Editing an antibody Fv against a tail assembly chaperone

The target is a tail assembly chaperone from Hyphomicrobiales, possibly just one domain of it: MEQIPDEPEPLPGAELYLSAFHDLSGDRQYGAMGGAGPIPWLALDRWAGRAGLDGDDFDRLVRMVRAVDAEWLADQAERAEAERQRQKRD

The starting Fv, with its heavy chain (HC) and light chain (LC) each numbered sequentially: VH: EVQLVESGGGLVQPGGSLRLSCAASGFFLSLYRMHWVRQAPGKGLEWVASIVLFLGRISYADSVKGRFTISADTSKNTAYLQMNSLRAEDTAVYYCARLFAEESGGVILRILDYWGQGTLVTVSS VL: DIQMTQSPSSLSASVGDRVTITCRASQSVGNNVAWYQQKPGSAPSLLIYSASNLQSGVPSRFSGSRSGTDFTLTISSLQPEDFATYYCQQSYSIARLTFGQGTKVEIK

Predicted structure:
């Protein structure tokens, strides 16, 4: 009997991490002047616990969500700076 | 292991088109900002375009705007640069690169940590 | 767009010399400048990030510094393998990166 290789389904990993990022974006702290802070570690920990992620899966979640969050924070900082430059010209 | 492999370069006449591919492995392309950077023979580095899928942001250098289109296909983990209306000054080695961002203590690190090997585009009669 | 003005365009030096390359940003970019080394036939390789932080695996003879909008890459004692072209790059605008013009370092 010939074994047919299964084509792996697309890993939902990126979707998992983006879902966590979107769910947790409401938990960030904002500075007195409105600057966005990172997603809190405790929020990540609680989200992972409800999702049943521990050990290596938890470590991976933290790394991936932090990478997405850092990109978002960098984008927000750039957009805020662009707005400041427009206001100085006006 | 993080790896970026460009392909699709070649010889094309002015006014022609090419599509470059940047195949990513070892990371999810949909989670990172990706850049195309080019280098004309004997010249310096010139940023061309960037995309970050989860933010829906795309940017182009003025020199290519309206002629080039950056895109990505998450199912293939591959970014693309569609180059139309090619001109002699588009002759270059095209690199793709991944932007790595990291936040620590309120400071945001921003680097191009991985680059592909480059693919040569020659626009010549 | 943020312009990065790099100088000199080329230089020649002997093994053991101290080499200094400068880059000026057209506006404040904070510490968001990286330096790259590129050898012929290869992609650029990161040396310095955030103006002064040495990338892992890079020899300690490389260093970076900032004064306002002026950025400096220093090679304290030039080695034969340091023949290459060096670029500064601002990452303050992550959507629209810009590079200095490059400095070709030739070993006498």
């Amino acid at each position: 009997m010939e074994q047919i290789p299964d084509e792996p389904e697309p890993l939902p990993g990126a979707e998992l991490y983006l879902s966590a990022f979107h769910d947790l974006s409401g938990d960030r702290q904002y500075g007195a002047m409105g600057g966005a802070g990172p997603i809190p570690w405790l929020a990540l920990d609680r989200w992972a616990g409800r999702a049943g992620l521990d050990g290596d899966d938890f470590d991976r979640l933290v790394r991936m969500v932090r990478a997405v969050d850092a990109e978002w924070l960098a984008d927000q900082a750039e957009r805020a700076e662009a707005e400041r430059q427009r206001q100085k010209r006006d | 292991e993080v790896q970026l492999v460009e392909s699709g370069g070649g010889l094309v006449q002015p006014g022609g088109s090419l599509r470059l591919s940047c195949a990513a492995s070892g990371f999810f392309l949909s989670l990172y900002r990706m850049h195309w950077v080019r280098q004309a023979p004997g010249k310096g580095l010139e940023w061309v375009a960037s995309i970050v899928l989860f933010l829906g942001r795309i940017s182009y250098a003025d020199s290519v705007k309206g002629r080039f289109t950056i895109s990505a296909d998450t199912s293939k983990n591959t970014a693309y640069l569609q180059m139309n209306s090619l001109r002699a000054e588009d002759t270059a080695v095209y690199y793709c690169a991944r932007l790595f961002a990291e936040e620590s203590g309120g400071v945001i690190l921003r680097i191009l940590d991985y680059w592909g090997q480059g693919t040569l585009v020659t626009v010549s009669s | 767009d943020i312009q990065m003005t790099q100088s000199p365009s080329s230089l020649s030096a002997s093994v053991g010399d101290r080499v200094t390359i400068t880059c000026r940003a057209s506006q404040s970019v904070g510490n968001n400048v990286a330096w790259y080394q590129q050898k012929p036939g290869s992609a650029p390789s990161l040396l310095i990030y955030s103006a002064s932080n040495l990338q892992s695996g890079v020899p300690s003879r490389f260093s970076g510094s900032r004064s306002g909008t002026d950025f400096t890459l220093t090679i304290s004692s030039l080695q034969p393998e340091d023949f290459a072209t060096y670029y500064c790059q601002q990452s303050y605008s992550i959507a629209r990166l810009t590079f200095g013009q490059g400095t070709k370092v030739e070993i006498k």

All structures and binding outcomes here come from computation, not measurement.

The first variant is HC L55R, in CDR-H2, where the leucine rests against target D75. Binding probably persists unchanged, so the starting design stays. The arginine forms a salt bridge with D75, hydrogen-bonds to Q76 and touches W72, but it also approaches the positive R79, which may offset the gains.

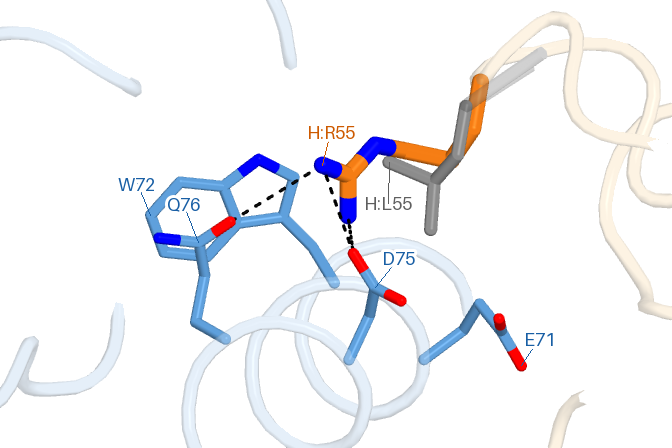
HC L55R beside target W72, D75 and Q76, with old side chains gray, new ones orange and target residues blue. Throughout, dashed lines are the polar contacts of just the one model drawn; the text follows the consensus of the predictions, so the two can differ.

HC L55F + LC S93K changes that same leucine and a CDR-L3 serine that hydrogen-bonds to target E78. The pair appears to impair modeled binding severely and is dropped. The phenylalanine lies against E71, W72 and D75, while the lysine touches E78 without a hydrogen bond or salt bridge. The lost bond or a ring crowded among acids could be responsible.

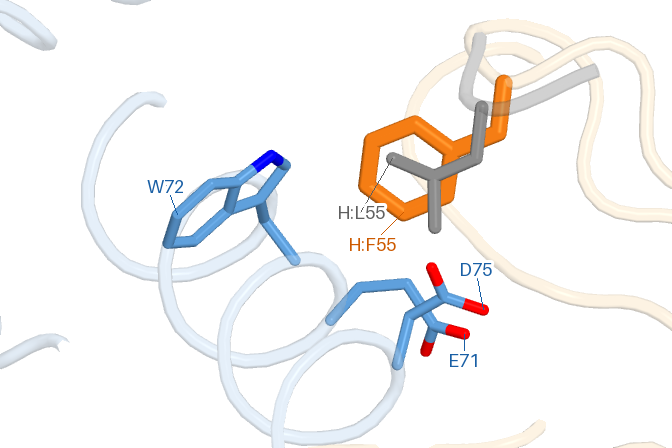
HC L55F with target E71, W72 and D75.

HC F54I + HC R57A replaces a ring nestled against target L18, F21, V68 and E71, and an arginine paired with D75 near R79. I'd call this a heavy loser for predicted binding. The variant cannot be placed reliably on the target, so its contacts are unknown. Shrinking a hydrophobic anchor while removing a salt bridge plausibly costs too much.

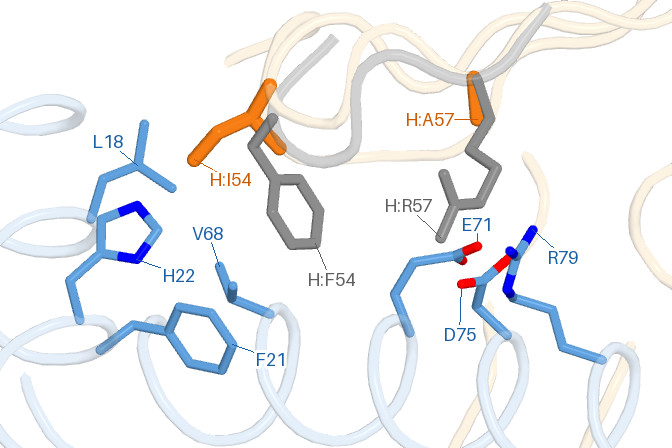
HC F54I + HC R57A overlaid on the earlier pose, with target L18, F21, V68, D75 and R79.

In CDR-H3, HC E102Q + HC V107T alters a glutamate that grazes target A70 and a valine with no lasting contact. The variant is predicted to be an equally effective binder and is not kept. The glutamine still only brushes A70 and the threonine stays off the target, so these peripheral positions seem tolerant of mild changes.

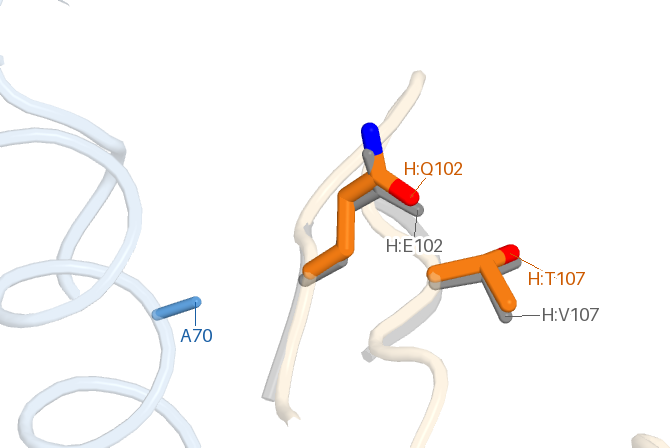
HC E102Q + HC V107T near target A70.

HC S30T + LC A95S changes residues that skim target A14 and E78, respectively. The affinity prediction goes up, and both edits are carried forward. The threonine lightly touches A14 and L18, while LC S95 hydrogen-bonds to E78 through both backbone and side chain. A small hydroxyl suits an exposed carboxylate and is the likelier explanation, though neither edit is tested alone.

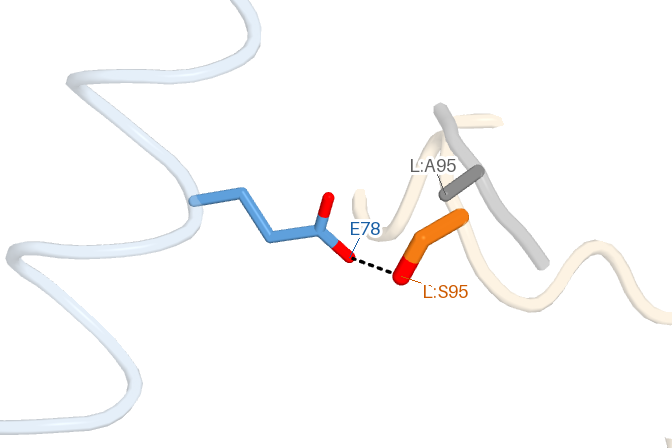
LC A95S with target E78.

HC F28Y + HC L31M edits CDR-H1, where the phenylalanine covers target G13, A14 and Y17, and the leucine meets A14, Y17, L18 and V68. Compared with the best design so far, it produces equivalent predicted binding and is set aside. The tyrosine adds a hydrogen bond to the P12 backbone and the methionine reaches M64. Preserving the hydrophobic coverage may matter more than extending it.

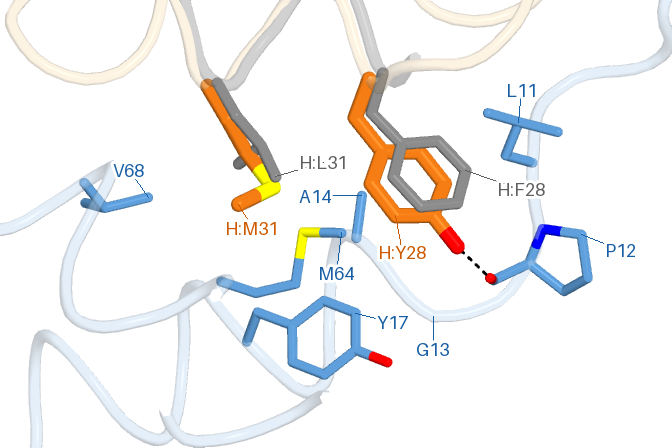
HC F28Y + HC L31M with target P12, A14, Y17, M64 and V68.

HC R57Y + HC F100K swaps the arginine paired with target D75 and a CDR-H3 phenylalanine that makes no steady contact. Binding probably deteriorates sharply, so neither edit stays. The tyrosine touches D75 and R79 but cannot form a salt bridge. The lysine remains off the target, though it could disturb the loop's own packing.

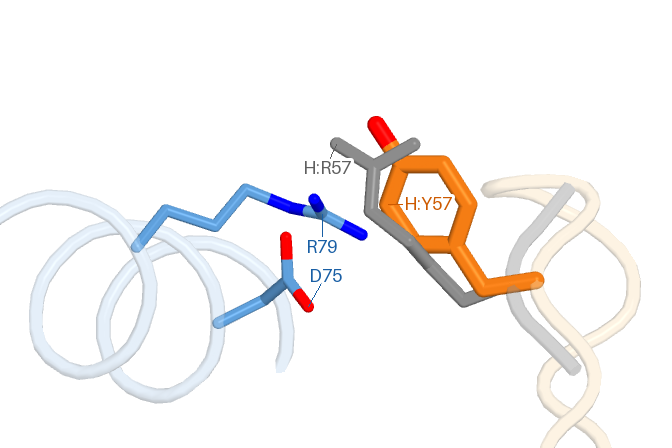
HC R57Y with target D75 and R79.

LC Y92K + LC S95N replaces a tyrosine lying against target E81 and the serine bonded to E78. The pair appears to weaken modeled binding greatly and is discarded. The lysine leaves E81 and only grazes E78, and the asparagine touches E78 without the serine's hydrogen bonds. Close fit seems to count for more here than simply offering a positive or polar group.

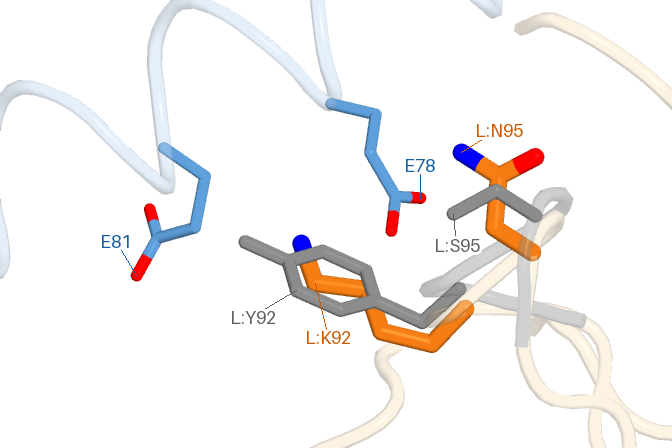
LC Y92K + LC S95N with target E78 and E81.

HC G26P + HC I108P changes a CDR-H1 glycine away from the target and a CDR-H3 isoleucine pressed against target L73 and A74. I'd call it a loser for predicted binding, and it is dropped. Neither proline holds a contact. Uncovering that hydrophobic stretch of helix is a likely cost, and either proline may also distort its loop.

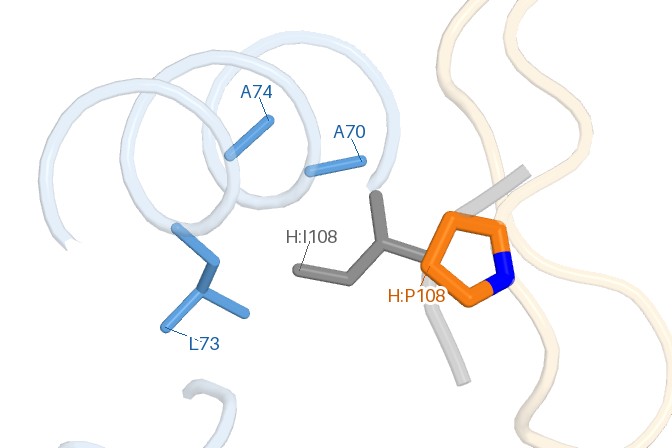
HC I108P with target A70, L73 and A74.

HC Y32V + HC L109Y exchanges a tyrosine that brushes target A67 and a leucine with no stable contact. The variant is predicted to be a weaker binder and is not kept. Neither new residue engages the target, while HC E103 loses L73 and HC A101 gains E71. The direct contacts explain little, but CDR-H3 may have shifted.

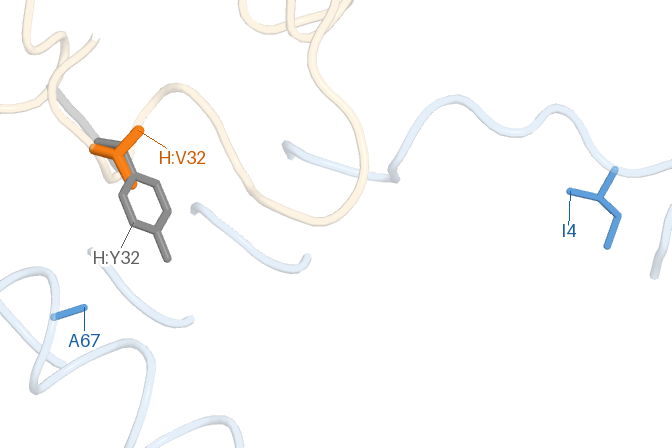
HC Y32V with target I4 and A67.

LC G30S + LC S95R changes a CDR-L1 glycine clear of the target and the serine bonded to target E78. The affinity prediction goes down, so the pair is left behind. LC S30 makes no steady contact. The arginine gains a salt bridge with D75 but gives up the E78 hydrogen bonds and sits near R79, probably a poor trade.

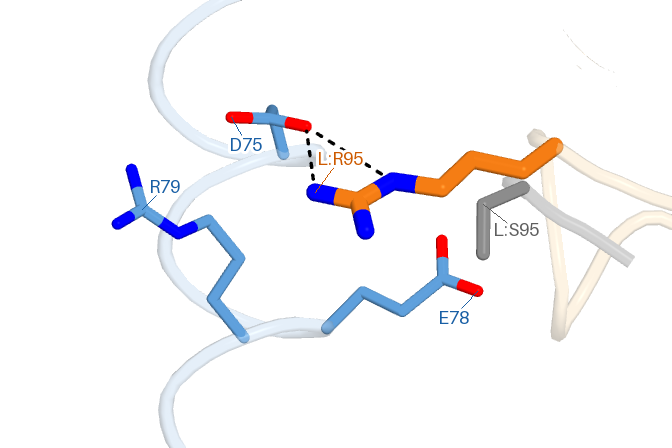
LC S95R with target D75, E78 and R79.

HC L31R + HC Y32H replaces the leucine seated among target A14, Y17, L18 and V68, and the tyrosine beside A67. This produces much looser predicted binding than the best design so far, and it is dropped. No dependable pose emerges. A charge forced into a hydrophobic patch is a plausible cause, though the histidine may contribute.

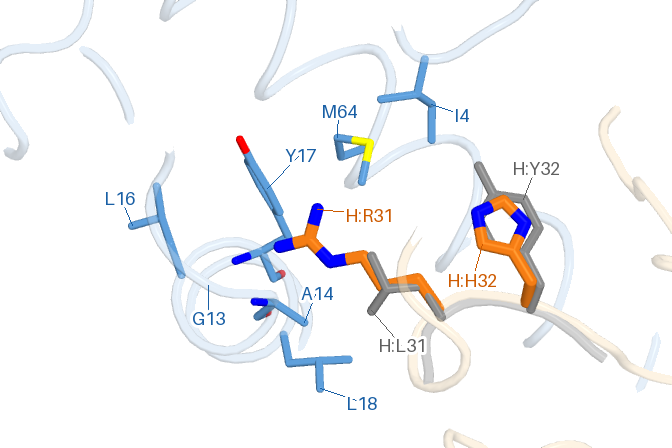
HC L31R + HC Y32H overlaid on the earlier pose, with target A14, Y17, L18 and M64.

HC F54W + HC L55R changes the ring against target L18, F21, V68 and E71, and the leucine now touching W72 and D75. Binding probably improves, and both edits are carried forward. The tryptophan keeps L18, F21 and V68 and trades E71 for H22, while the arginine forms a salt bridge with D75. HC L55R alone was neutral in the starting design, which points to the larger ring, or the combination, as the source of the gain.

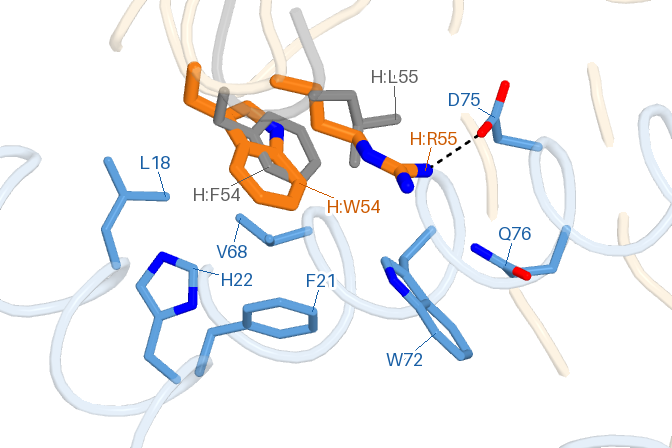
HC F54W + HC L55R with target L18, F21, H22, V68, W72 and D75.

HC R57Y + HC I108L revisits the arginine paired with target D75 and the isoleucine on L73 and A74. It appears to impair modeled binding and is discarded. The leucine preserves those contacts, while the tyrosine hydrogen-bonds to R79 but lacks the salt bridge, and HC W54 slips off H22. Both variants containing HC R57Y fare worse, suggesting that the charge matters despite nearby R79.

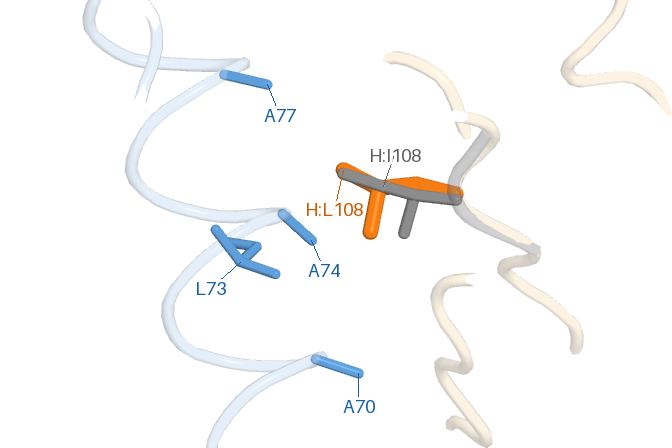
HC I108L with target A70, L73, A74 and A77.

LC G30S now comes alone, at the glycine with no steady target contact. I'd call it neutral for predicted binding, and the glycine stays. The serine does not engage the target either. Although the background has changed, this suggests that LC S95R caused the earlier pair's loss.

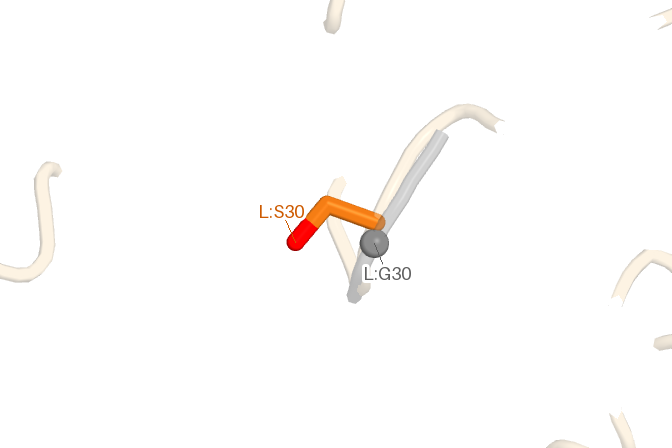
LC G30S, with no target residue close enough to draw.

HC W54S + HC R57M replaces the tryptophan spanning target L18, F21, H22 and V68, and the arginine paired with D75. The variant is predicted to be a weaker binder and is dropped. The serine retains only L18, and the methionine just skims R79. Again, reduced bulk at HC 54 accompanies lost charge at HC 57, so their costs cannot be separated.

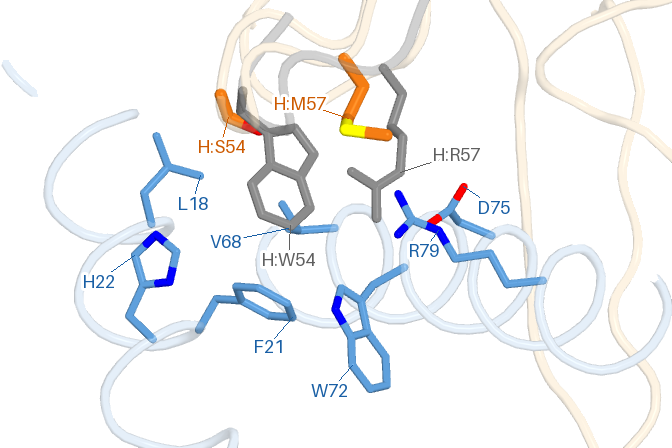
HC W54S + HC R57M with target L18, F21, H22, V68, D75 and R79.

HC F28W + HC R110S alters the ring over target G13, A14 and Y17, and a CDR-H3 arginine that grazes A74. The affinity prediction stays flat, and the edits are not kept. The tryptophan additionally reaches L11 and M64, while the serine is out of contact. As with tyrosine, a larger ring at HC 28 seems accommodated without clear benefit.

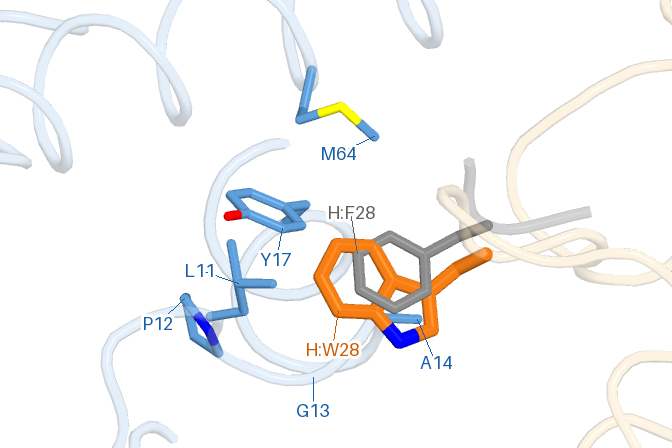
HC F28W with target L11, G13, A14, Y17 and M64.

HC L53A trims a CDR-H2 leucine with no lasting target contact. Compared with the best design so far, it produces tighter predicted binding and is kept. The alanine stays off the target too, but neighboring HC W54 gains W72, while HC R55 loses packing against D75 and HC E103 against L73. The benefit is presumably indirect, perhaps from letting the loop seat its tryptophan better.

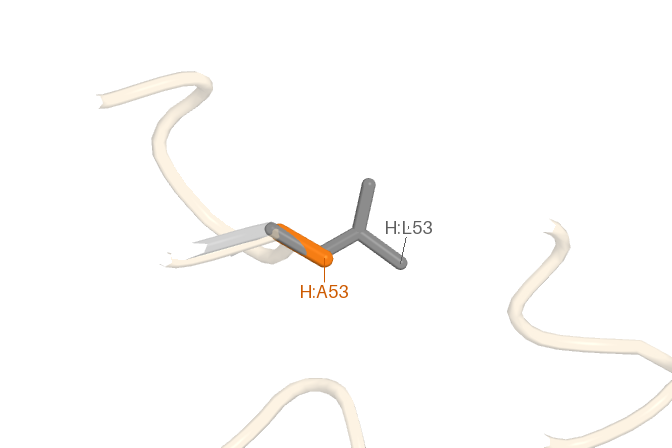
HC L53A, with no target residue near enough to show.

The best design overall carries HC S30T + HC L53A + HC F54W + HC L55R + LC A95S and is predicted to bind far better than the start: VH: EVQLVESGGGLVQPGGSLRLSCAASGFFLTLYRMHWVRQAPGKGLEWVASIVAWRGRISYADSVKGRFTISADTSKNTAYLQMNSLRAEDTAVYYCARLFAEESGGVILRILDYWGQGTLVTVSS VL: DIQMTQSPSSLSASVGDRVTITCRASQSVGNNVAWYQQKPGSAPSLLIYSASNLQSGVPSRFSGSRSGTDFTLTISSLQPEDFATYYCQQSYSISRLTFGQGTKVEIK

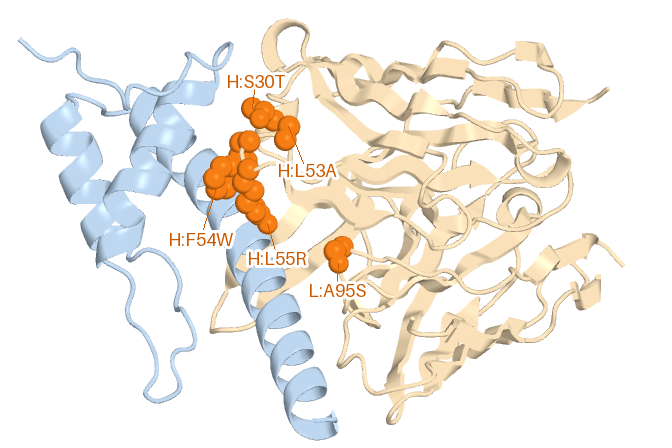
The final complex, with the target pale blue, the binder pale orange and side chains that differ from the start as orange spheres.

For this target, the predictions favor hydrophobic coverage of its helices alongside well-placed partners for its acids. HC 54 suits a large aromatic, with tryptophan covering target L18, F21, H22, V68 and W72, helped by alanine at HC 53. An aromatic at HC 28 and leucine or methionine at HC 31 cover the patch around A14 and Y17, while isoleucine at HC 108 meets A70, L73 and A74. Arginines at HC 33, 55 and 57 pair with E71 and D75, though the one at HC 55 shows no gain alone. Target E78 is best served by serines at LC 93 and 95 and the backbone of LC I94.

The predictions, mostly from paired edits, argue against shrinking HC 54, removing the charge at HC 57, putting a charge at HC 31 or a proline at HC 108, and replacing those LC serines with longer side chains. Extra contacts, even salt bridges, do not by themselves bring better predicted binding.